# Swapping side chains on a minibinder for a Ferrimonas DUF1488 protein

The target is a DUF1488 domain-containing protein from Ferrimonas.

Target sequence: MNQQILFNDLLDIKWQQGTVAFSAQWGGSSVLCLIGIDQLAKRSGQTIGNAEQAGVVFEQLRFELEEEAEILIEDEAFDAQGRIWLGHPAC

Starting binder sequence: NRVLDLIVERVEREGEIRARRERDRARLEFRGNTMIEWLDGGMLYVPTPESLRIYRVNMSDSELVDFMFELAQEWVEKVKAQ

Predicted starting complex, target first:
């Protein structure tokens, strides 16, 4: 079944937890997508020292991250809480 | 700047929330803490105790200002509840 996936523009950056969250709408349901700040630094080759810098780096990679999230959503690769993890460590 | 004018008008009525205006941004503050920072170009930075939220907004100037004060009031109520 071909359903449209639409990402919003809200980022939620939890510095102490080391995550960046963003959301998509998929078939009328909200899907939470997460990426580790360590993953952002690794993918960009940049050092990230605070939440604002994490947001800047995320925006540089946004297109690629949203494409990866789309693939994972279409594969229904949700975790136990119904979330999508980008660059997920081994289960 | 219409958004900045509306912010100033609203702050004069609200009492506890203060606004600091700069050339290309505005900050809404409560008890010396920044709750919301609006950047010309449509970006909102909203620090919370747990996270930094970044919004790219596409709404009318009036709706944007209402949204900003809704977020600010939520923050004020959380601080008062502590």
């Amino acid at each position: 079944m071909n359903q449209q996936i639409l990402f919003n523009d809200l980022l939620d950056i939890k510095w102490q937890q080391g995550t960046v969250a963003f959301s998509a709408q998929w078939g009328g349901s909200s899907v939470l997508c997460l990426i580790g700040i360590d993953q952002l630094a690794k993918r960009s080759g940049q050092t990230i020292g605070n939440a604002e810098q994490a947001g800047v780096v995320f925006e540089q990679l946004r297109f690629e991250l949203e494409e990866e999230a789309e693939i994972l959503i279409e594969d229904e690769a949700f975790d136990a809480q119904g979330r999508i993890w980008l660059g997920h460590p081994a289960c | 700047n219409r958004v900045l004018d509306l912010i100033v008008e609203r702050v004069e009525r609200e009492g506890e929330i203060r606004a600091r205006r700069e050339r290309d941004r505005a900050r809404l503050e409560f008890r010396g803490n920044t709750m919301i920072e609006w950047l010309d170009g449509g970006m909102l930075y909203v620090p919370t105790p747990e996270s930094l939220r970044i919004y790219r907004v596409n709404m009318s100037d009036s709706e944007l200002v209402d949204f900003m004060f809704e977020l600010a009031q939520e923050w004020v109520e959380k601080v008062k509840a502590q």

Every structure and every change in binding described here is computed, and none has been measured.

## The binder's fifth strand

What does Val8Ile + Ser51Gly + Arg53His do to the starting binder? It is predicted to destabilize the complex. In the parent sequence, meaning the best design so far, Ser51 hydrogen-bonds to target Asp12 and rests against target Lys14. Binder Arg53 forms a salt bridge with Asp12 and touches target Leu10, while Val8, in the first helix, has no lasting contact. The variant cannot be placed reliably, perhaps because glycine and a mostly neutral histidine serve Asp12 poorly.

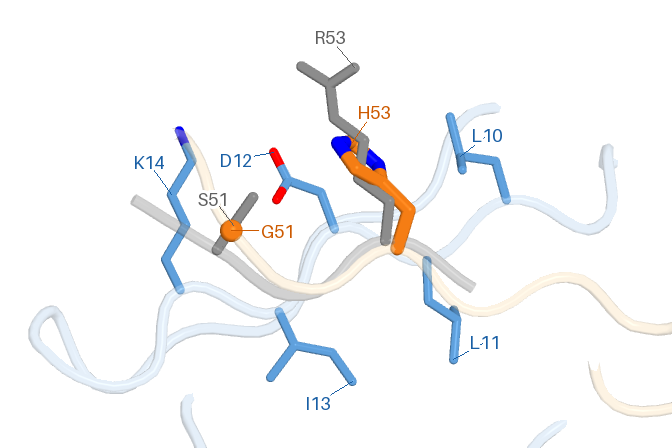
Arg53His and Ser51Gly near target Leu10, Asp12 and Lys14, with old side chains gray, new ones orange and target residues blue. These views use one predicted model apiece and draw its polar contacts as dashes; some don't hold up in repeat predictions, and the text doesn't count them.

How does Ser51Lys + Tyr55Trp + Arg56Gly fare? Predicted affinity decreases. Binder Tyr55 normally lies against target Leu10, and Arg56 touches target Asp9 and pairs with target Glu59. Glycine cannot keep that salt bridge, and lysine at 51 may bring like charge near target Lys14. With no dependable model of the complex, these remain guesses.

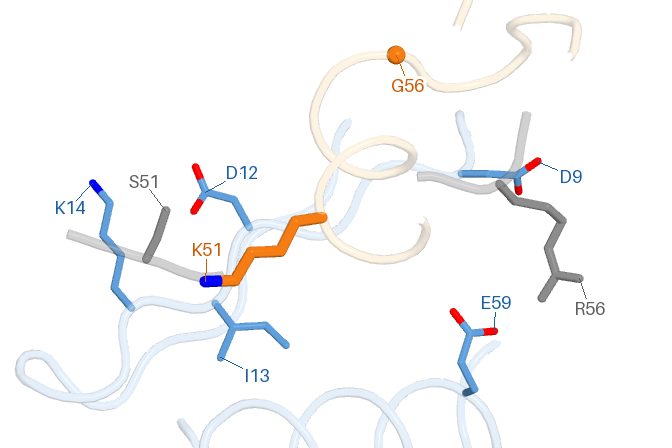
Ser51Lys and Arg56Gly laid onto the parent's pose, with target Asp9, Asp12, Lys14 and Glu59.

What follows from Ser51Phe + Leu52Asp + Arg53Ile? These swaps are predicted to destabilize the complex, and its arrangement becomes uncertain. Binder Leu52 makes a backbone hydrogen bond with target Ile13 and packs against Ala51 and Glu52 of the target's helix. Aspartate would put negative charge beside that glutamate, while neither phenylalanine nor isoleucine offers a polar partner for Asp12.

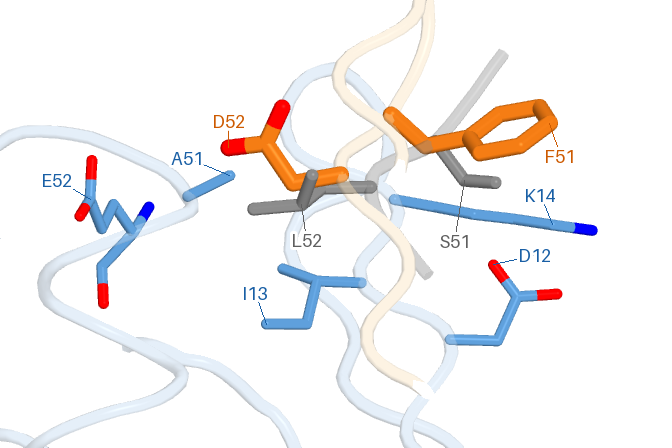
Leu52Asp and Ser51Phe laid onto the parent's pose, near target Asp12, Ile13, Ala51 and Glu52.

And Ser51Ile + Leu52Asn + Tyr55Ile? Predicted affinity falls, with no clear binding position. Asparagine is uncharged but replaces Leu52's greasy contact surface with a polar one. Isoleucine at 51 lacks the hydroxyl for Asp12, and at 55 it changes what meets Leu10. No swap can be singled out.

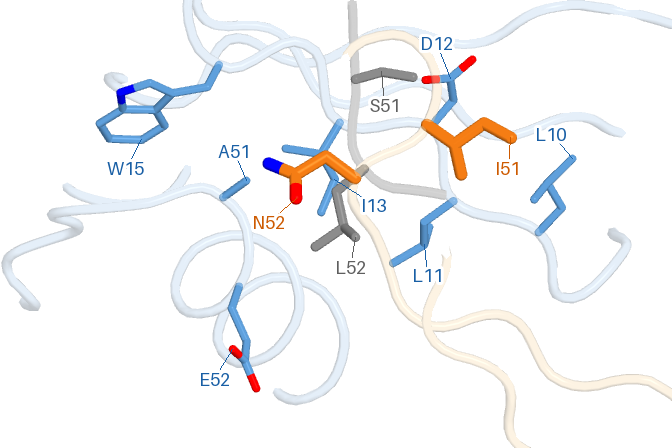
Leu52Asn and Ser51Ile laid onto the parent's pose, near target Asp12, Ile13, Ala51 and Glu52.

## The second helix and the strand pairing

What happens with Leu71Phe alone? Predicted affinity increases, and this variant becomes the parent sequence. Position 71 lies in the binder's second helix, where neither residue touches the target consistently at this stage. The contacts do not explain the gain, though a larger ring might alter the binder's own packing.

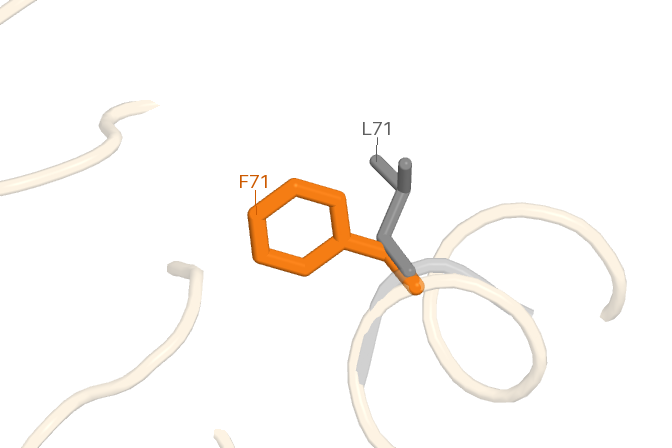
Leu71Phe with the old binder laid onto the new pose, and no target residue close enough to be drawn.

What is the effect of Ile54Phe? It is predicted to destabilize the complex greatly. Binder Ile54, on the fifth strand, forms a backbone hydrogen bond with target Leu11 and packs against target Ile13. The variant has no trustworthy placement. Phenylalanine is hydrophobic too, so the difficulty may be fitting its ring among the side chains of this parent sequence.

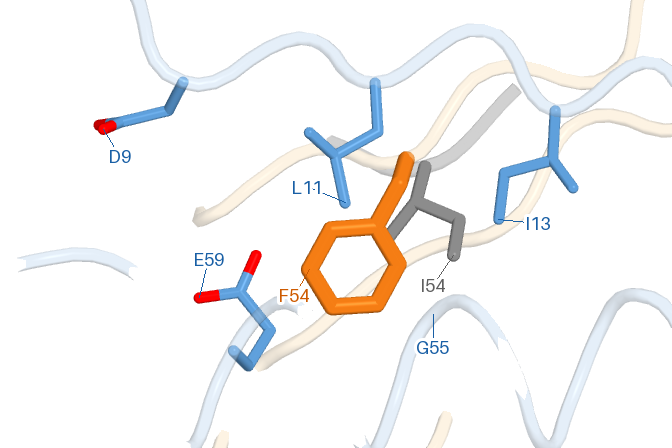
Ile54Phe laid onto the parent's pose, near target Leu11, Ile13, Gly55 and Glu59.

## The fourth strand and its neighbours

How does the complex respond to Glu14Asn + Pro47Tyr + Tyr55Leu? The variant is predicted to stabilize it, and all three swaps are carried forward. Binder Leu55 keeps the contact tyrosine had with target Leu10. Tyr47, on the fourth strand, grazes target Glu52, where proline had no steady contact, and position 14 in the first helix still has none. Binder Arg56 even loses its salt bridge to Glu59, so the contacts offer no clear reason for the gain.

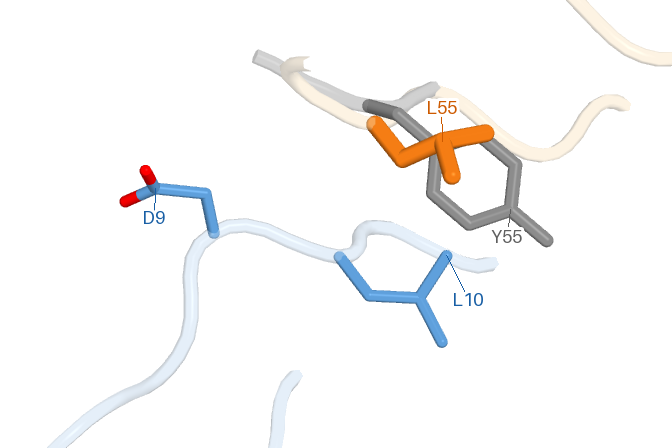
Tyr55Leu beside target Asp9 and Leu10.

Does Tyr45His change anything? Predicted affinity rises, and His45 joins the parent sequence. Both rings pack against target Glu52 from the binder's fourth strand. The smaller, more polar histidine may suit a carboxylate neighbour better, although no new bond appears in this variant.

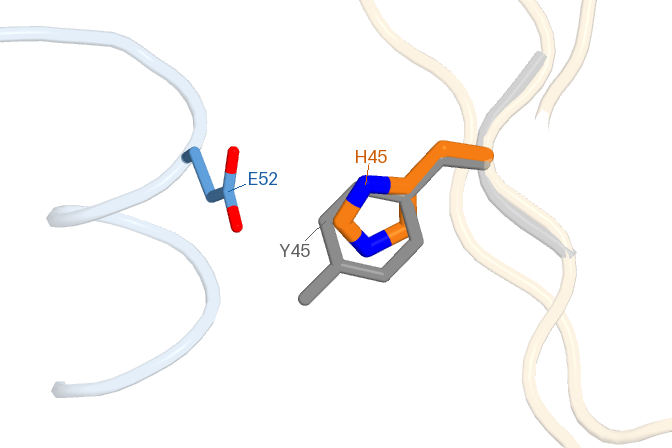
Tyr45His beside target Glu52.

What comes of Glu50Asp + Ser51Asp + Leu55Ala? Predicted affinity drops sharply, and the binder's position is unresolved. Binder Glu50 sits in a loop and only brushes target Ile13, Lys14 and Trp15, while Leu55 now touches Leu10 lightly. Ser51 has the more specific role, and replacing it with aspartate plausibly turns a hydrogen bond to target Asp12 into repulsion. The other swaps may contribute.

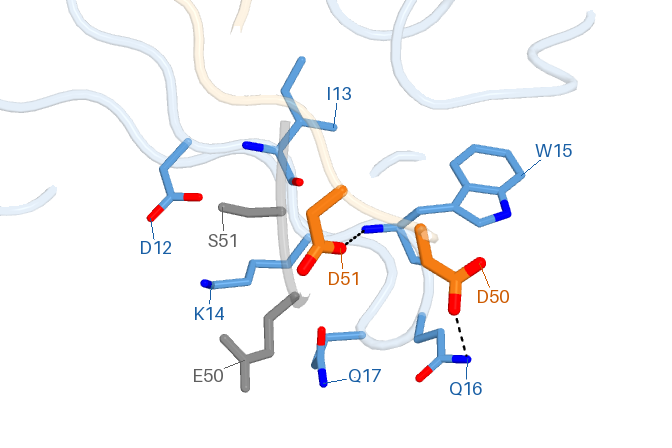
Ser51Asp and Glu50Asp near target Asp12, Ile13, Lys14 and Trp15.

What about His45Pro + Glu50Trp + Ser51Tyr? The set is predicted to destabilize the complex severely, leaving no reliable structure. Proline lacks a backbone NH and could distort the strand that holds His45 against target Glu52. Large rings at 50 and 51 could also crowd the area where the small serine meets Asp12 and Lys14.

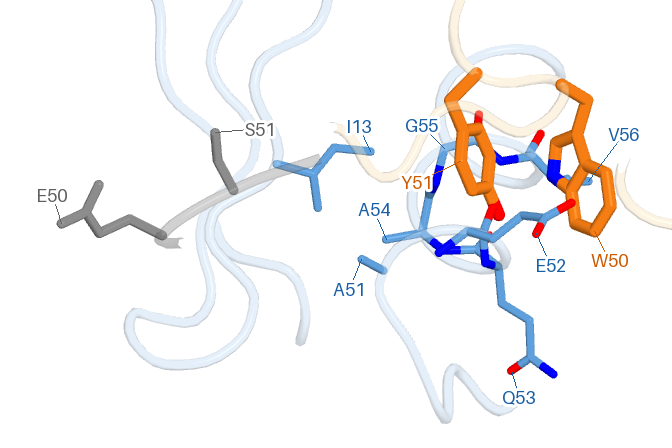
Glu50Trp and Ser51Tyr laid onto the parent's pose, near target Ile13, Ala51, Glu52 and Val56.

## Around target Glu52 and Leu10

How does Arg25Gln perform? Predicted affinity decreases by a large margin. Arg25, on the binder's second strand, forms a salt bridge with target Glu52, whereas neutral glutamine makes no lasting contact. Binder Ile54 gains packing against target Leu11, which evidently does not compensate. The positive charge may matter here because this parent sequence also holds its own Glu37 close to Glu52.

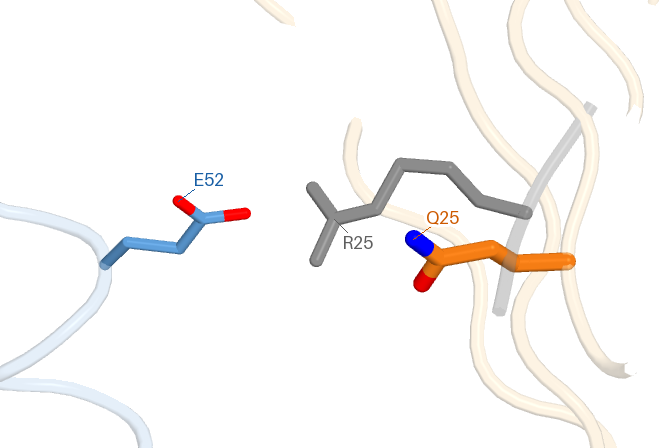
Arg25Gln beside target Glu52.

What does Leu55Phe bring? Predicted affinity is essentially unchanged, so leucine stays. The ring packs against target Leu10, which binder Leu55 only skims. Extra hydrophobic contact at this position seems to add little.

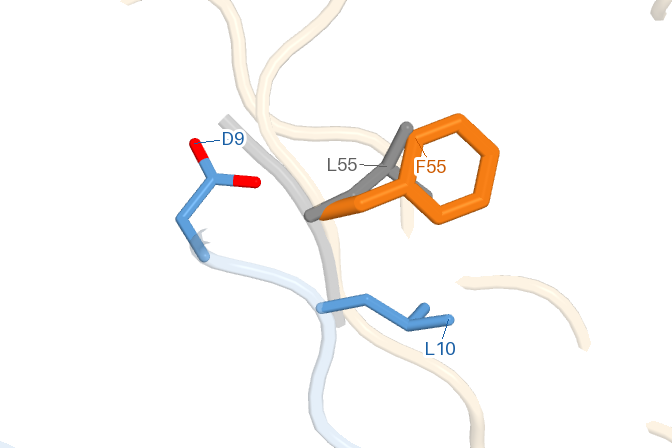
Leu55Phe beside target Asp9 and Leu10.

Does Arg53Lys make a difference? The predicted stability of the complex stays about level, and Arg53 is retained. Lysine loses arginine's packing against target Asp12 but preserves the salt bridge. This suggests that the charge counts for more than the shape of the group carrying it.

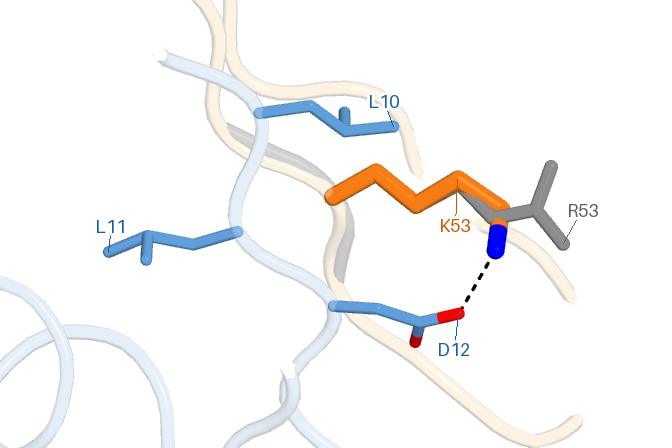
Arg53Lys near target Leu10, Leu11 and Asp12.

And the same swap further along, Arg56Lys? There is no appreciable change in predicted affinity, and the parent sequence keeps Arg56. Both residues make only glancing contact with target Asp9, so this conservative swap probably has little to disturb.

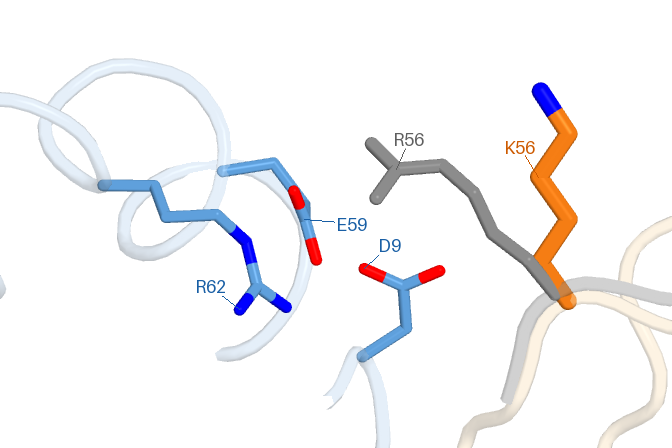
Arg56Lys near target Asp9, Glu59 and Arg62.

## Facing the target's helix

Where does Glu50Asp + Leu52Glu + Arg56Asn lead? It is predicted to destabilize the complex strongly, and no convincing pose emerges. Binder Glu50 and Arg56 have only marginal contacts in the parent sequence, but Leu52 bonds to the backbone of target Ile13 and packs against target Ala51 and Glu52. Putting an acid there is the likeliest problem, though it is not tested alone.

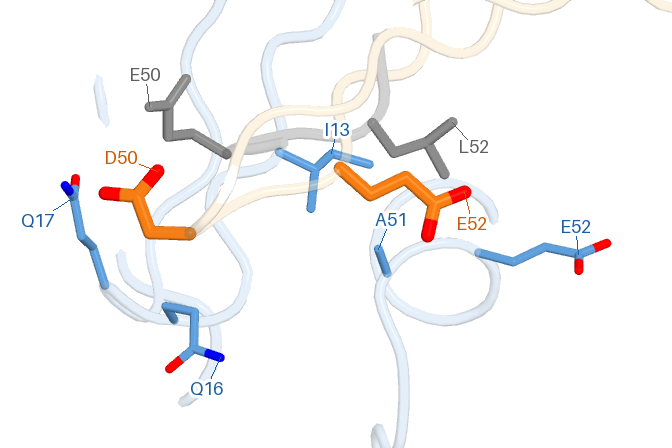
Leu52Glu and Glu50Asp near target Ile13, Gln16, Ala51 and Glu52.

What results from Glu37Leu + Met43Phe + Ile54Phe? Predicted affinity increases greatly, and all three swaps are kept. Leu37, on the binder's third strand, removes a negative charge near target Glu52. Phe43, on the fourth, packs against target Glu59, where methionine had no steady contact. Phe54 keeps the backbone bond to target Leu11 and the contact with Ile13, and also packs against Leu11, Gly55, Val56 and Glu59. Glycine's lack of a side chain plausibly leaves room for the ring.

Elsewhere on the binder, His45 gains a hydrogen bond to Glu52 and Arg53 packs against Leu10, while Arg25 loses its salt bridge and Asp40 comes close to Glu52's like charge. Since Ile54Phe alone lowers predicted affinity in an earlier parent sequence, its effect appears to depend on the surrounding residues. The credit belongs to the combination.

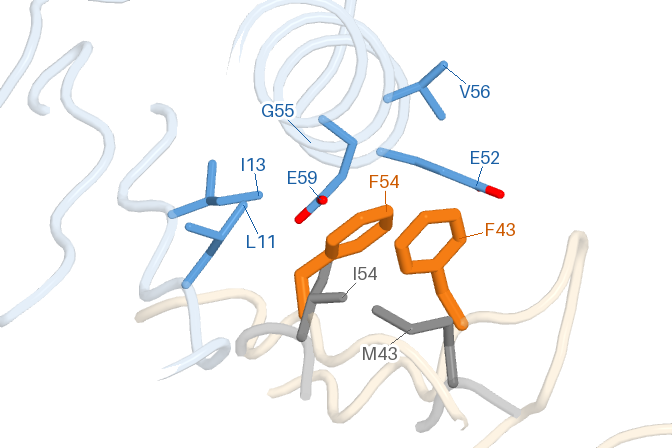
Ile54Phe and Met43Phe near target Leu11, Ile13, Gly55, Val56 and Glu59.

## What the target wants from a binder

That variant is the best overall, with a confidently modelled interface and far higher predicted affinity than the start. It carries Glu14Asn + Glu37Leu + Met43Phe + Tyr45His + Pro47Tyr + Ile54Phe + Tyr55Leu + Leu71Phe.

Final binder sequence: NRVLDLIVERVERNGEIRARRERDRARLEFRGNTMILWLDGGFLHVYTPESLRFLRVNMSDSELVDFMFEFAQEWVEKVKAQ

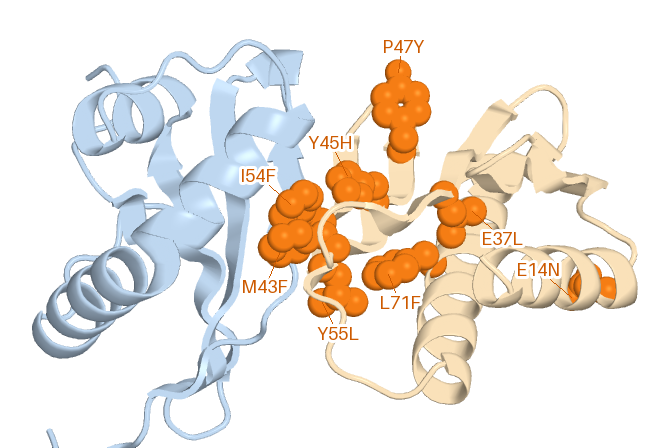
The whole final complex, with the target pale blue, the binder pale orange and side chains that differ from the start as orange spheres.

The predictions favor a binder strand that pairs with the target's, through backbone bonds from position 52 to target Ile13 and from 54 to target Leu11. Both positions suit hydrophobic side chains that reach the target's helix: leucine at 52, and phenylalanine at 54 when accompanied by Leu37 and Phe43. Target Asp12 is served by a small hydrogen-bonding serine at 51 and by arginine or lysine at 53.

Around this core, the final model has binder Leu55 and Phe71 against target Leu10, Asn58 hydrogen-bonded to target Asp9, and Phe43 and Arg56 meeting target Glu59 through packing and a salt bridge. Position 55 tolerates either leucine or phenylalanine. Target Glu52 favors histidine at 45 over tyrosine, and arginine at 25 over glutamine, at least while binder Glu37 is present.

The predictions argue against replacing Ser51, putting polar or acidic residues at 52, or placing proline at 45, though those swaps appear only in combinations. They also caution against adding acids near target Asp12 or Glu52, and against enlarging position 54 without regard to its neighbours.